The target is the hydrogenase maturation factor HypA from Gammaproteobacteria.

Target sequence: MHELSLCRALIDQLQQQAAVSGFSRVTQIWLEVGVLAAVVPEAMQFGFEAASHGTLAQGAQLHIIRLPAEAYCRACGVKTDIQQRYQPCPHCGEFQLEVVSGETLSVRELEVE

Starting nanobody, numbered sequentially along the chain: QVQLQESGGGLVQAGGSLRLSCAASGSISSLNEVGWYRQAPGKQRELVAVIKLFSIEYADSVKGRFTISRDNAKNTVYLQMDSLRPEDTAVYYCNAKNFIGGRREYWGQGTQVTVSS

The predicted pose of the binder on its target:
Amino acid sequence: MHELSLCRALIDQLQQQAAVSGFSRVTQIWLEVGVLAAVVPEAMQFGFEAASHGTLAQGAQLHIIRLPAEAYCRACGVKTDIQQRYQPCPHCGEFQLEVVSGETLSVRELEVE
Amino acid sequence: QVQLQESGGGLVQAGGSLRLSCAASGSISSLNEVGWYRQAPGKQRELVAVIKLFSIEYADSVKGRFTISRDNAKNTVYLQMDSLRPEDTAVYYCNAKNFIGGRREYWGQGTQVTVSS
């Protein structure tokens, strides 16, 4: 899945929510993006600008909030922040990390008209 | 104002099943996150399952055993709990968040689930 397709899906979901919630325009969007979500923030910004033309989200400001990822090391029992899914534990060096969080892509908040 | 009412809790034997329901006053379809949290005595409240706009998330401890769903026509969120264990004993809380025009959060009063060995 690539960033432009994600932006189109986001805008489709906003259109569906607009019908239910009774708003007609989106002015600001805050997205939470985990570091392990395989999403490039700059590509999301450019993809959003392209996908939003002619939609309720045209001209909306997209705010991307990077969330840290966490993993539990089964070897030493430490919970630690990680940057990559398949990295050694920063504490003990073993490849025993179990990802706990950091794979999300979600809307945190909308401003609408 | 949205009010959330849980039901379906009770006492069940280990290995058994329960289905929790959360009925909302007001339209739950305008809420962007709906979910279940739980709190065992002496522990912090923890996420069990949540429906978000693009995803459904489960705590690792319940994956494969619990299923969250929503029925917007009935204004209800469900938690199907299968293969219950004594460790699942807790008060279960329904939670809903609305992110349109600010972020507002709503909690139910909780329903007790007790899993006996």

All structures and outcomes here are computed predictions rather than measurements, and real binding may differ.

The first variant makes the edit F99P in the binder's CDR3, where Phe99 lies against the target strand from Val107 to Leu110 and forms a backbone hydrogen bond with Leu110. It scores above the starting design and becomes the running best. Pro99 keeps that bond and loses only the contact with Arg108. In CDR1, Ser29 and Ser30 gain hydrogen bonds to target Gln17 and Gln13. Proline restricts the backbone, so it may hold the loop in a shape that suits the strand.

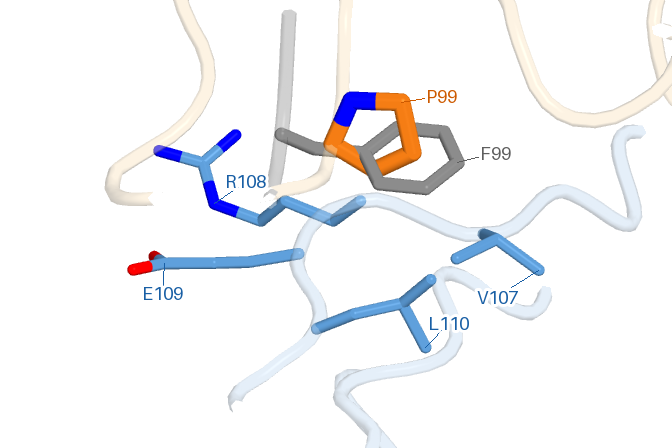
F99P beside target Val107, Arg108, Glu109 and Leu110, with the old side chain gray, the new one orange and target residues blue. These views use one predicted model apiece and draw its polar contacts as dashes; the text counts only contacts that most of the models share.

The next variant combines F54V, I100F and G102K. Binder Phe54 covers target Leu6, Ala9, Leu10 and Leu105, Ile100 meets target Phe23 and Leu110, and Gly102 grazes target Glu109. The result scores far below the running best, with no reliable placement on the target. Valine may be too short for the hydrophobic patch under position 54, but any of the edits could be responsible.

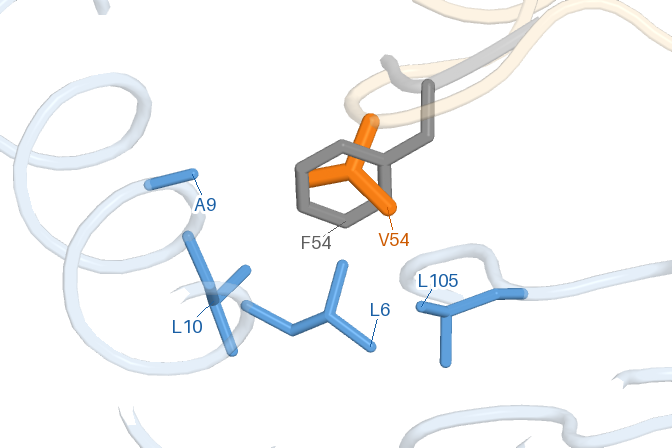
F54V with target Leu6, Ala9, Leu10 and Leu105.

L53F changes a CDR2 leucine that touches only Gln13 on the target helix. This variant scores far above the running best and replaces it. Phe53 still meets Gln13 and also reaches Ala9 and Leu10 on the helix and Val107 on the strand. The larger ring probably fills the space between helix and strand, burying nonpolar surface that leucine covers less well.

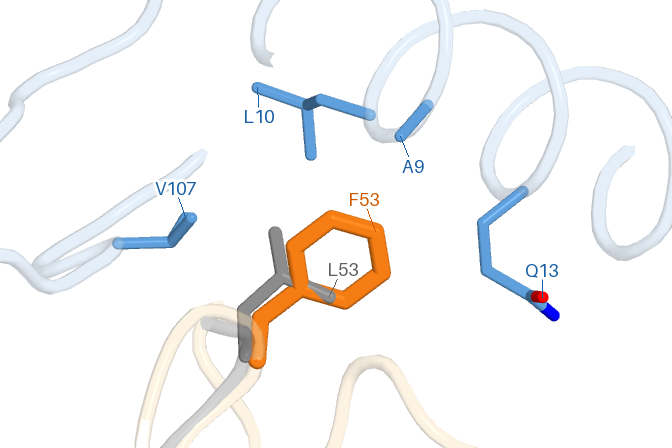
L53F with target Ala9, Leu10, Gln13 and Val107.

L31Y, E57W and I100M alter all three binder loops. Leu31 rests on target Gln13, Leu14 and Gln17, Glu57 brushes target Thr104, and Ile100 contacts target Phe23 and Leu110. Together the edits score far below the running best, and no convincing complex emerges. The added bulk may crowd the interface, though there are no dependable contacts to show it.

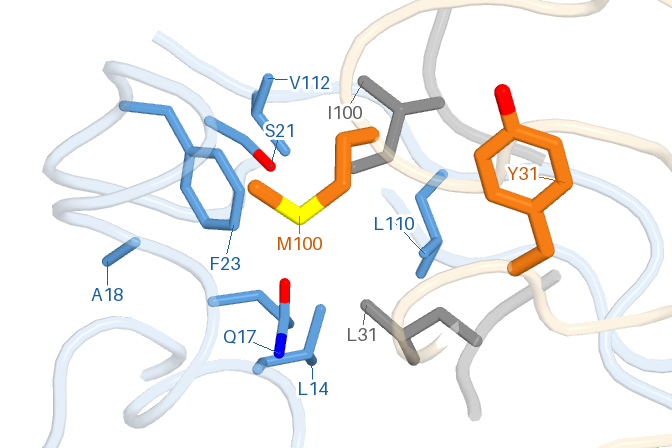
I100M and L31Y laid onto the earlier pose, near target Leu14, Gln17, Phe23, Leu110 and Val112.

Another variant carries E33D, I56T and G101N. Binder Glu33 and Ile56 have no lasting contact with the target, while Gly101 pairs its backbone with that of target Leu110. The variant scores above the running best, and all three edits are carried forward. Asn101 preserves the pairing and adds a hydrogen bond to the backbone of target Val112, while Asp33 and Thr56 stay out of steady contact. Extending the bonding along the strand is a plausible reason for the gain, although G101N is not tested alone.

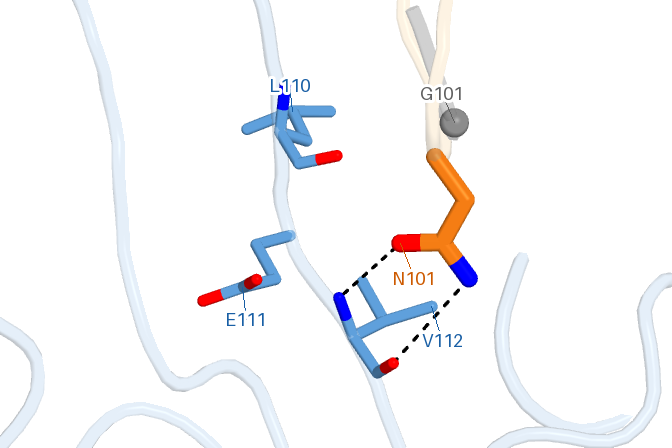
G101N with target Leu110, Glu111 and Val112.

S30L, I100E and N101I come next. Binder Ser30 hydrogen-bonds to target Gln13, Ile100 lies against target Leu110 and Val112, and Asn101 bonds to the backbone of those same residues. This combination scores far below the running best and cannot be placed with confidence. It removes side chains able to form hydrogen bonds and puts a charge at a hydrophobic contact, either of which could be costly.

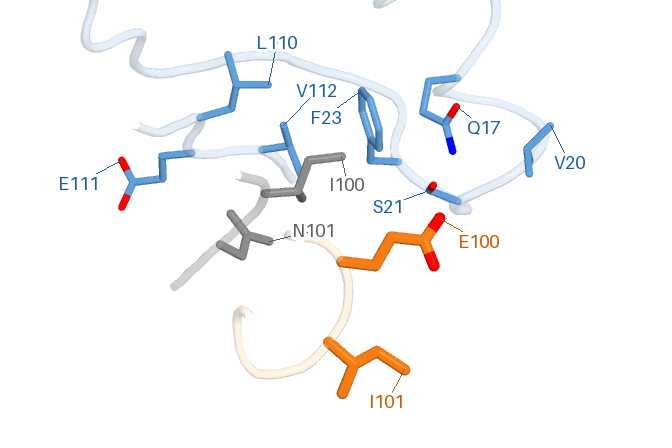
I100E and N101I laid onto the earlier pose, near target Gln17, Phe23, Leu110 and Val112.

The following variant makes L31I, F54L and N98V. Binder Leu31 touches target Gln13, Gln17 and Leu110, Phe54 touches target Leu6, Leu10, Leu105 and Val107, and Asn98 has no steady partner. It scores about level with the running best and is not kept. Ile31 meets Gln17 and Val107, and Val98 remains out of contact. Leu54 retains Leu6 and Leu105 and gains a backbone hydrogen bond with Leu105, so gains and losses may roughly cancel.

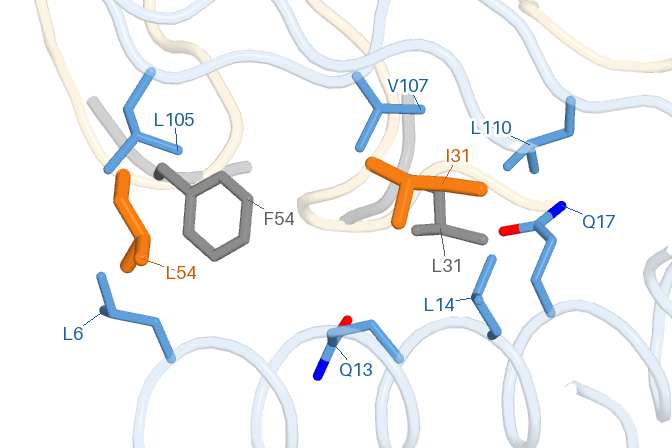
L31I and F54L with target Leu6, Gln13, Gln17, Leu105, Val107 and Leu110.

S30L, F53I and F54K replace the binder serine that bonds to target Gln13 and both CDR2 rings, which together cover target Leu6, Ala9, Leu10, Gln13, Leu105 and Val107. The variant scores far below the running best, and its position on the target is uncertain. A smaller residue at 53 and a charge at 54 would be expected to suit this largely nonpolar surface poorly, and losing the serine may add to the cost.

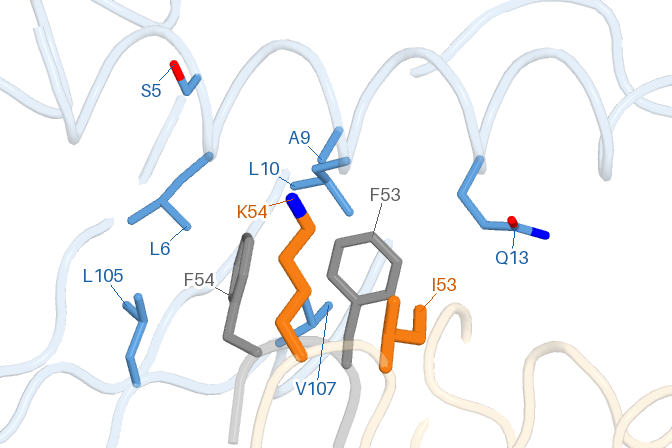
F53I and F54K laid onto the earlier pose, near target Leu6, Ala9, Leu10, Gln13, Leu105 and Val107.

F54L is then made alone, replacing the ring that sits on target Leu6, Leu10, Leu105 and Val107. It scores about the same as the running best, which keeps Phe54. Leu54 again gives up Leu10 and Val107 while forming a backbone bond with Leu105. The smaller side chain may let CDR2 settle against the strand, offsetting the lost packing.

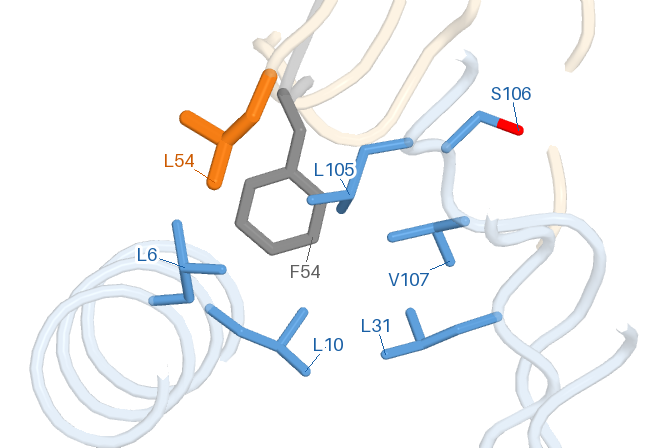
F54L with the target's Leu6, Leu10, Leu31, Leu105, Ser106 and Val107.

F53L, S55G and P99F restore two starting residues and remove a serine side chain. Binder Phe53 spans the target helix and strand, Ser55 bonds to the backbone of target Leu105, and Pro99 contacts target Leu110. This variant scores below the running best. Leu53 misses target Ala9 and Leu10, Gly55 loses steady contact, and the CDR1 serines lose their bonds to the helix. Phe99 touches more of the strand than proline does, but that apparently fails to make up for the losses.

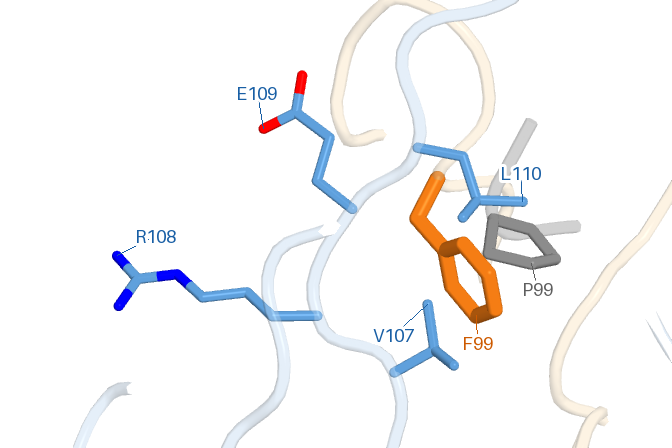
P99F with target Val107, Arg108, Glu109 and Leu110.

K52T, P99W and N101L all act along the target strand, where binder Lys52 meets Ser106, Pro99 bonds to Leu110, and Asn101 bonds to Leu110 and Val112. The edits score far below the running best, and the binder shifts. Thr52 gains a bond to the backbone of target Leu105, but Trp99 touches only target Val107 and Leu101 has no stable contact. The loss of backbone pairing between CDR3 and the strand is a likely cause.

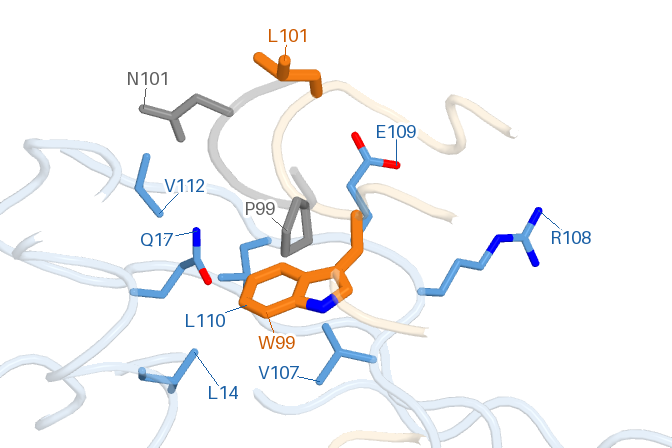
P99W and N101L with target Leu14, Gln17, Val107 through Leu110, and Val112.

The next set is F54I, E57H and N101F. Binder Phe54 occupies the patch around target Leu6 and Leu105, Glu57 lightly contacts target Thr104, and Asn101 bonds to target Leu110 and Val112. Scoring far below the running best, the variant yields no trustworthy pose. Phenylalanine cannot form asparagine's side-chain hydrogen bonds, and beta-branched isoleucine may fit poorly at 54, but these effects cannot be separated.

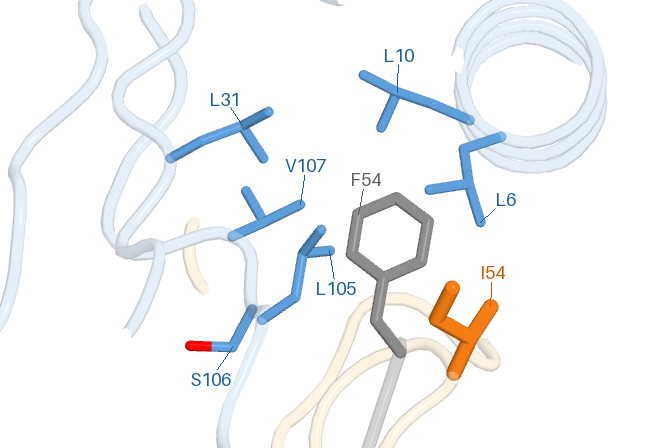
F54I with the target's Leu6, Leu10, Leu31, Leu105, Ser106 and Val107.

L31M, K52Q and F54Q are made together. Binder Leu31 lies on target Gln13, Gln17 and Leu110, Lys52 on target Ser106, and Phe54 on the leucine-rich patch. The variant scores below the running best. In a shifted pose, Met31 loses steady contact and Gln54 touches only target Leu6 and Ala9, although Gln52 spreads along target Thr104 to Ser106. Binder Ser29 and Ser30 also lose their earlier hydrogen bonds. Reduced hydrophobic packing at 31 and 54 may allow the binder to slide.

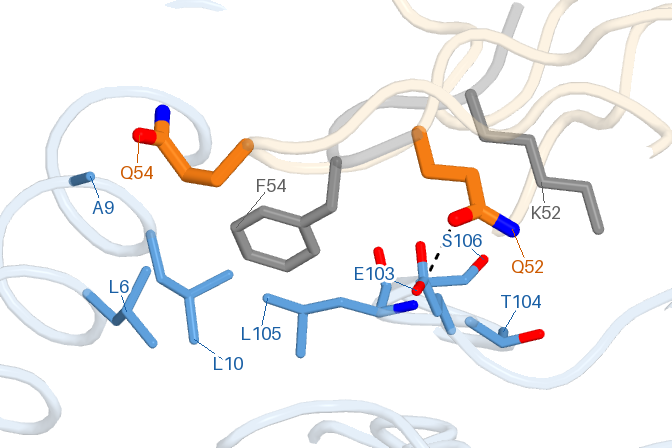
F54Q and K52Q with target Leu6, Ala9, Leu10 and Glu103 through Ser106.

Another variant joins F54L, N98V and I100F. Binder Phe54 contacts target Leu6, Leu10, Leu105 and Val107, Asn98 has no consistent contact, and Ile100 meets target Leu110 and Val112. It scores above the running best, and all three edits are retained. Phe100 keeps the isoleucine's partners and extends to target Gln17 and Phe23. Binder Phe53 and Leu54 both form backbone bonds with target Leu105, while Val98 stays off the target.

The ring at 100 plausibly helps by bridging helix and strand, since the other two edits have appeared in variants that scored level. Yet I100F is never tested alone, and it scored far below an earlier running best alongside F54V and G102K, so the gain belongs to the combination.

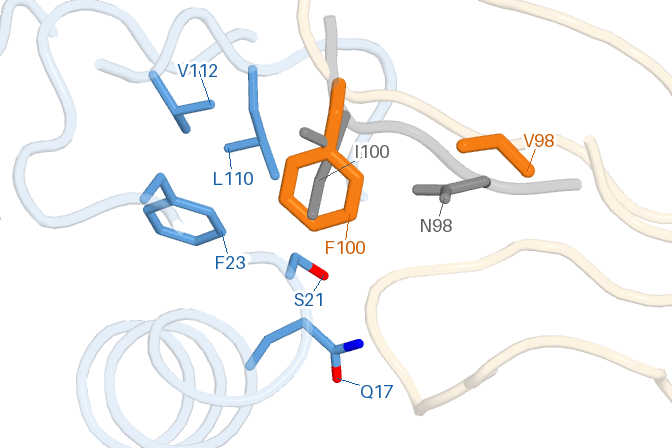
I100F and N98V with target Gln17, Ser21, Phe23, Leu110 and Val112.

L31R changes the CDR1 leucine that now rests on target Gln13, Leu14 and Gln17. On its own, it scores far below the running best. Arg31 forms a salt bridge with target Asp12 and contacts Gln13 and Gln16, leaving Leu14 and Gln17. Binder Phe53 also loses its backbone bond with target Leu105. The charged side chain probably turns toward a more polar face of the helix, and the salt bridge does not seem to repay the disruption.

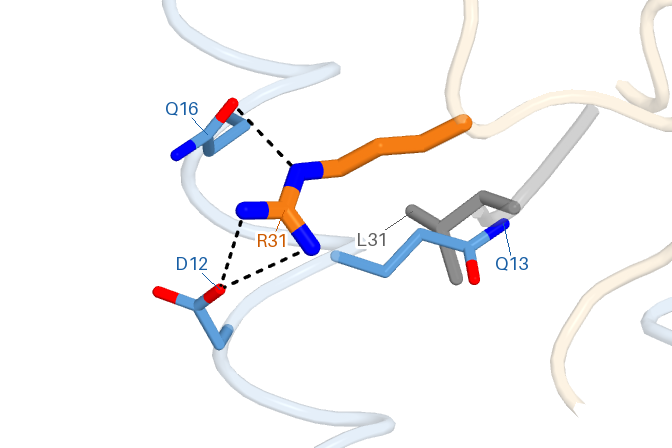
L31R with target Asp12, Gln13 and Gln16, the old binder laid onto the new pose.

L31Y puts an aromatic ring in place of the same leucine on target Gln13, Leu14 and Gln17. The variant scores below the running best. Tyr31 keeps those partners and adds target Leu10, Val107 and Leu110, but binder Phe53 loses target Ala9 and its bond with Leu105, and binder Lys52 leaves target Thr104. Tyrosine may compete with Phe53 for space, gaining contacts at the expense of CDR2.

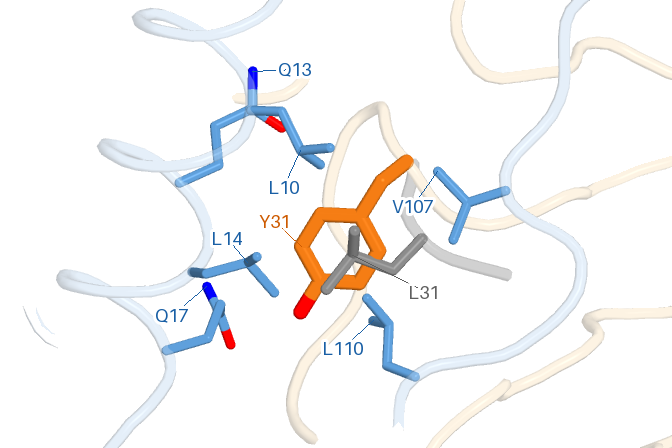
L31Y with target Leu10, Gln13, Leu14, Gln17, Val107 and Leu110.

L31N, F53L and L54Y alter CDR1 and CDR2 together. Binder Leu31 lies on the helix, Phe53 touches target Ala9, Leu10, Ser106 and Val107, and Leu54 touches target Leu6 and Leu105. The variant scores far below the running best, with no well-defined complex. Less hydrophobic bulk at 31 and 53 is a reasonable explanation, though the tyrosine may also contribute.

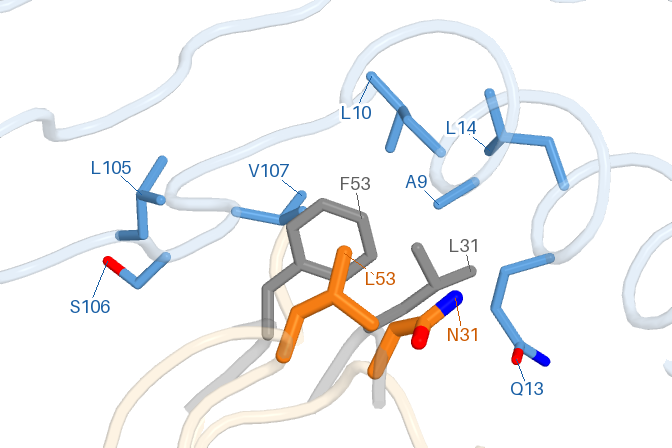
F53L and L31N laid onto the earlier pose, near target Ala9, Leu10, Gln13, Leu14 and Leu105 through Val107.

The best design overall carries E33D, L53F, F54L, I56T, N98V, F99P, I100F and G101N. It scores far above the starting design, and its interface is predicted with confidence.

Final sequence: QVQLQESGGGLVQAGGSLRLSCAASGSISSLNDVGWYRQAPGKQRELVAVIKFLSTEYADSVKGRFTISRDNAKNTVYLQMDSLRPEDTAVYYCNAKVPFNGRREYWGQGTQVTVSS

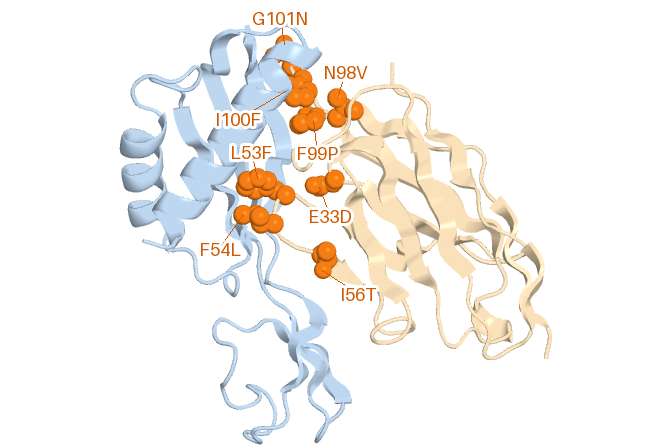
The whole final complex, with the target pale blue, the binder pale orange and side chains that differ from the start as orange spheres.

Against HypA, the predictions favor a binder that hydrogen-bonds to the strand from Leu105 to Val112 while filling the hydrophobic surface between that strand and the helix. In CDR2, the clearest preference is for phenylalanine at 53, reaching target Ala9, Leu10 and Val107. Leucine or phenylalanine suits binder position 54, and Ser55 bonds to the target backbone. In CDR3, the favored arrangement is proline at 99, a large hydrophobic residue such as phenylalanine at 100 against target Phe23, Leu110 and Val112, and asparagine at 101 bonding to the strand. In CDR1, it is a medium-sized aliphatic residue such as Leu31, with nearby serines bonding to target Gln13 and Gln17.

The predictions disfavor arginine or tyrosine at binder position 31, even though each makes new contacts. With less certainty, because the edits came in groups, they also disfavor polar or beta-branched residues at 54, a charge at 100, and large hydrophobic residues at 99 or 101, where the backbone pairs with the target strand.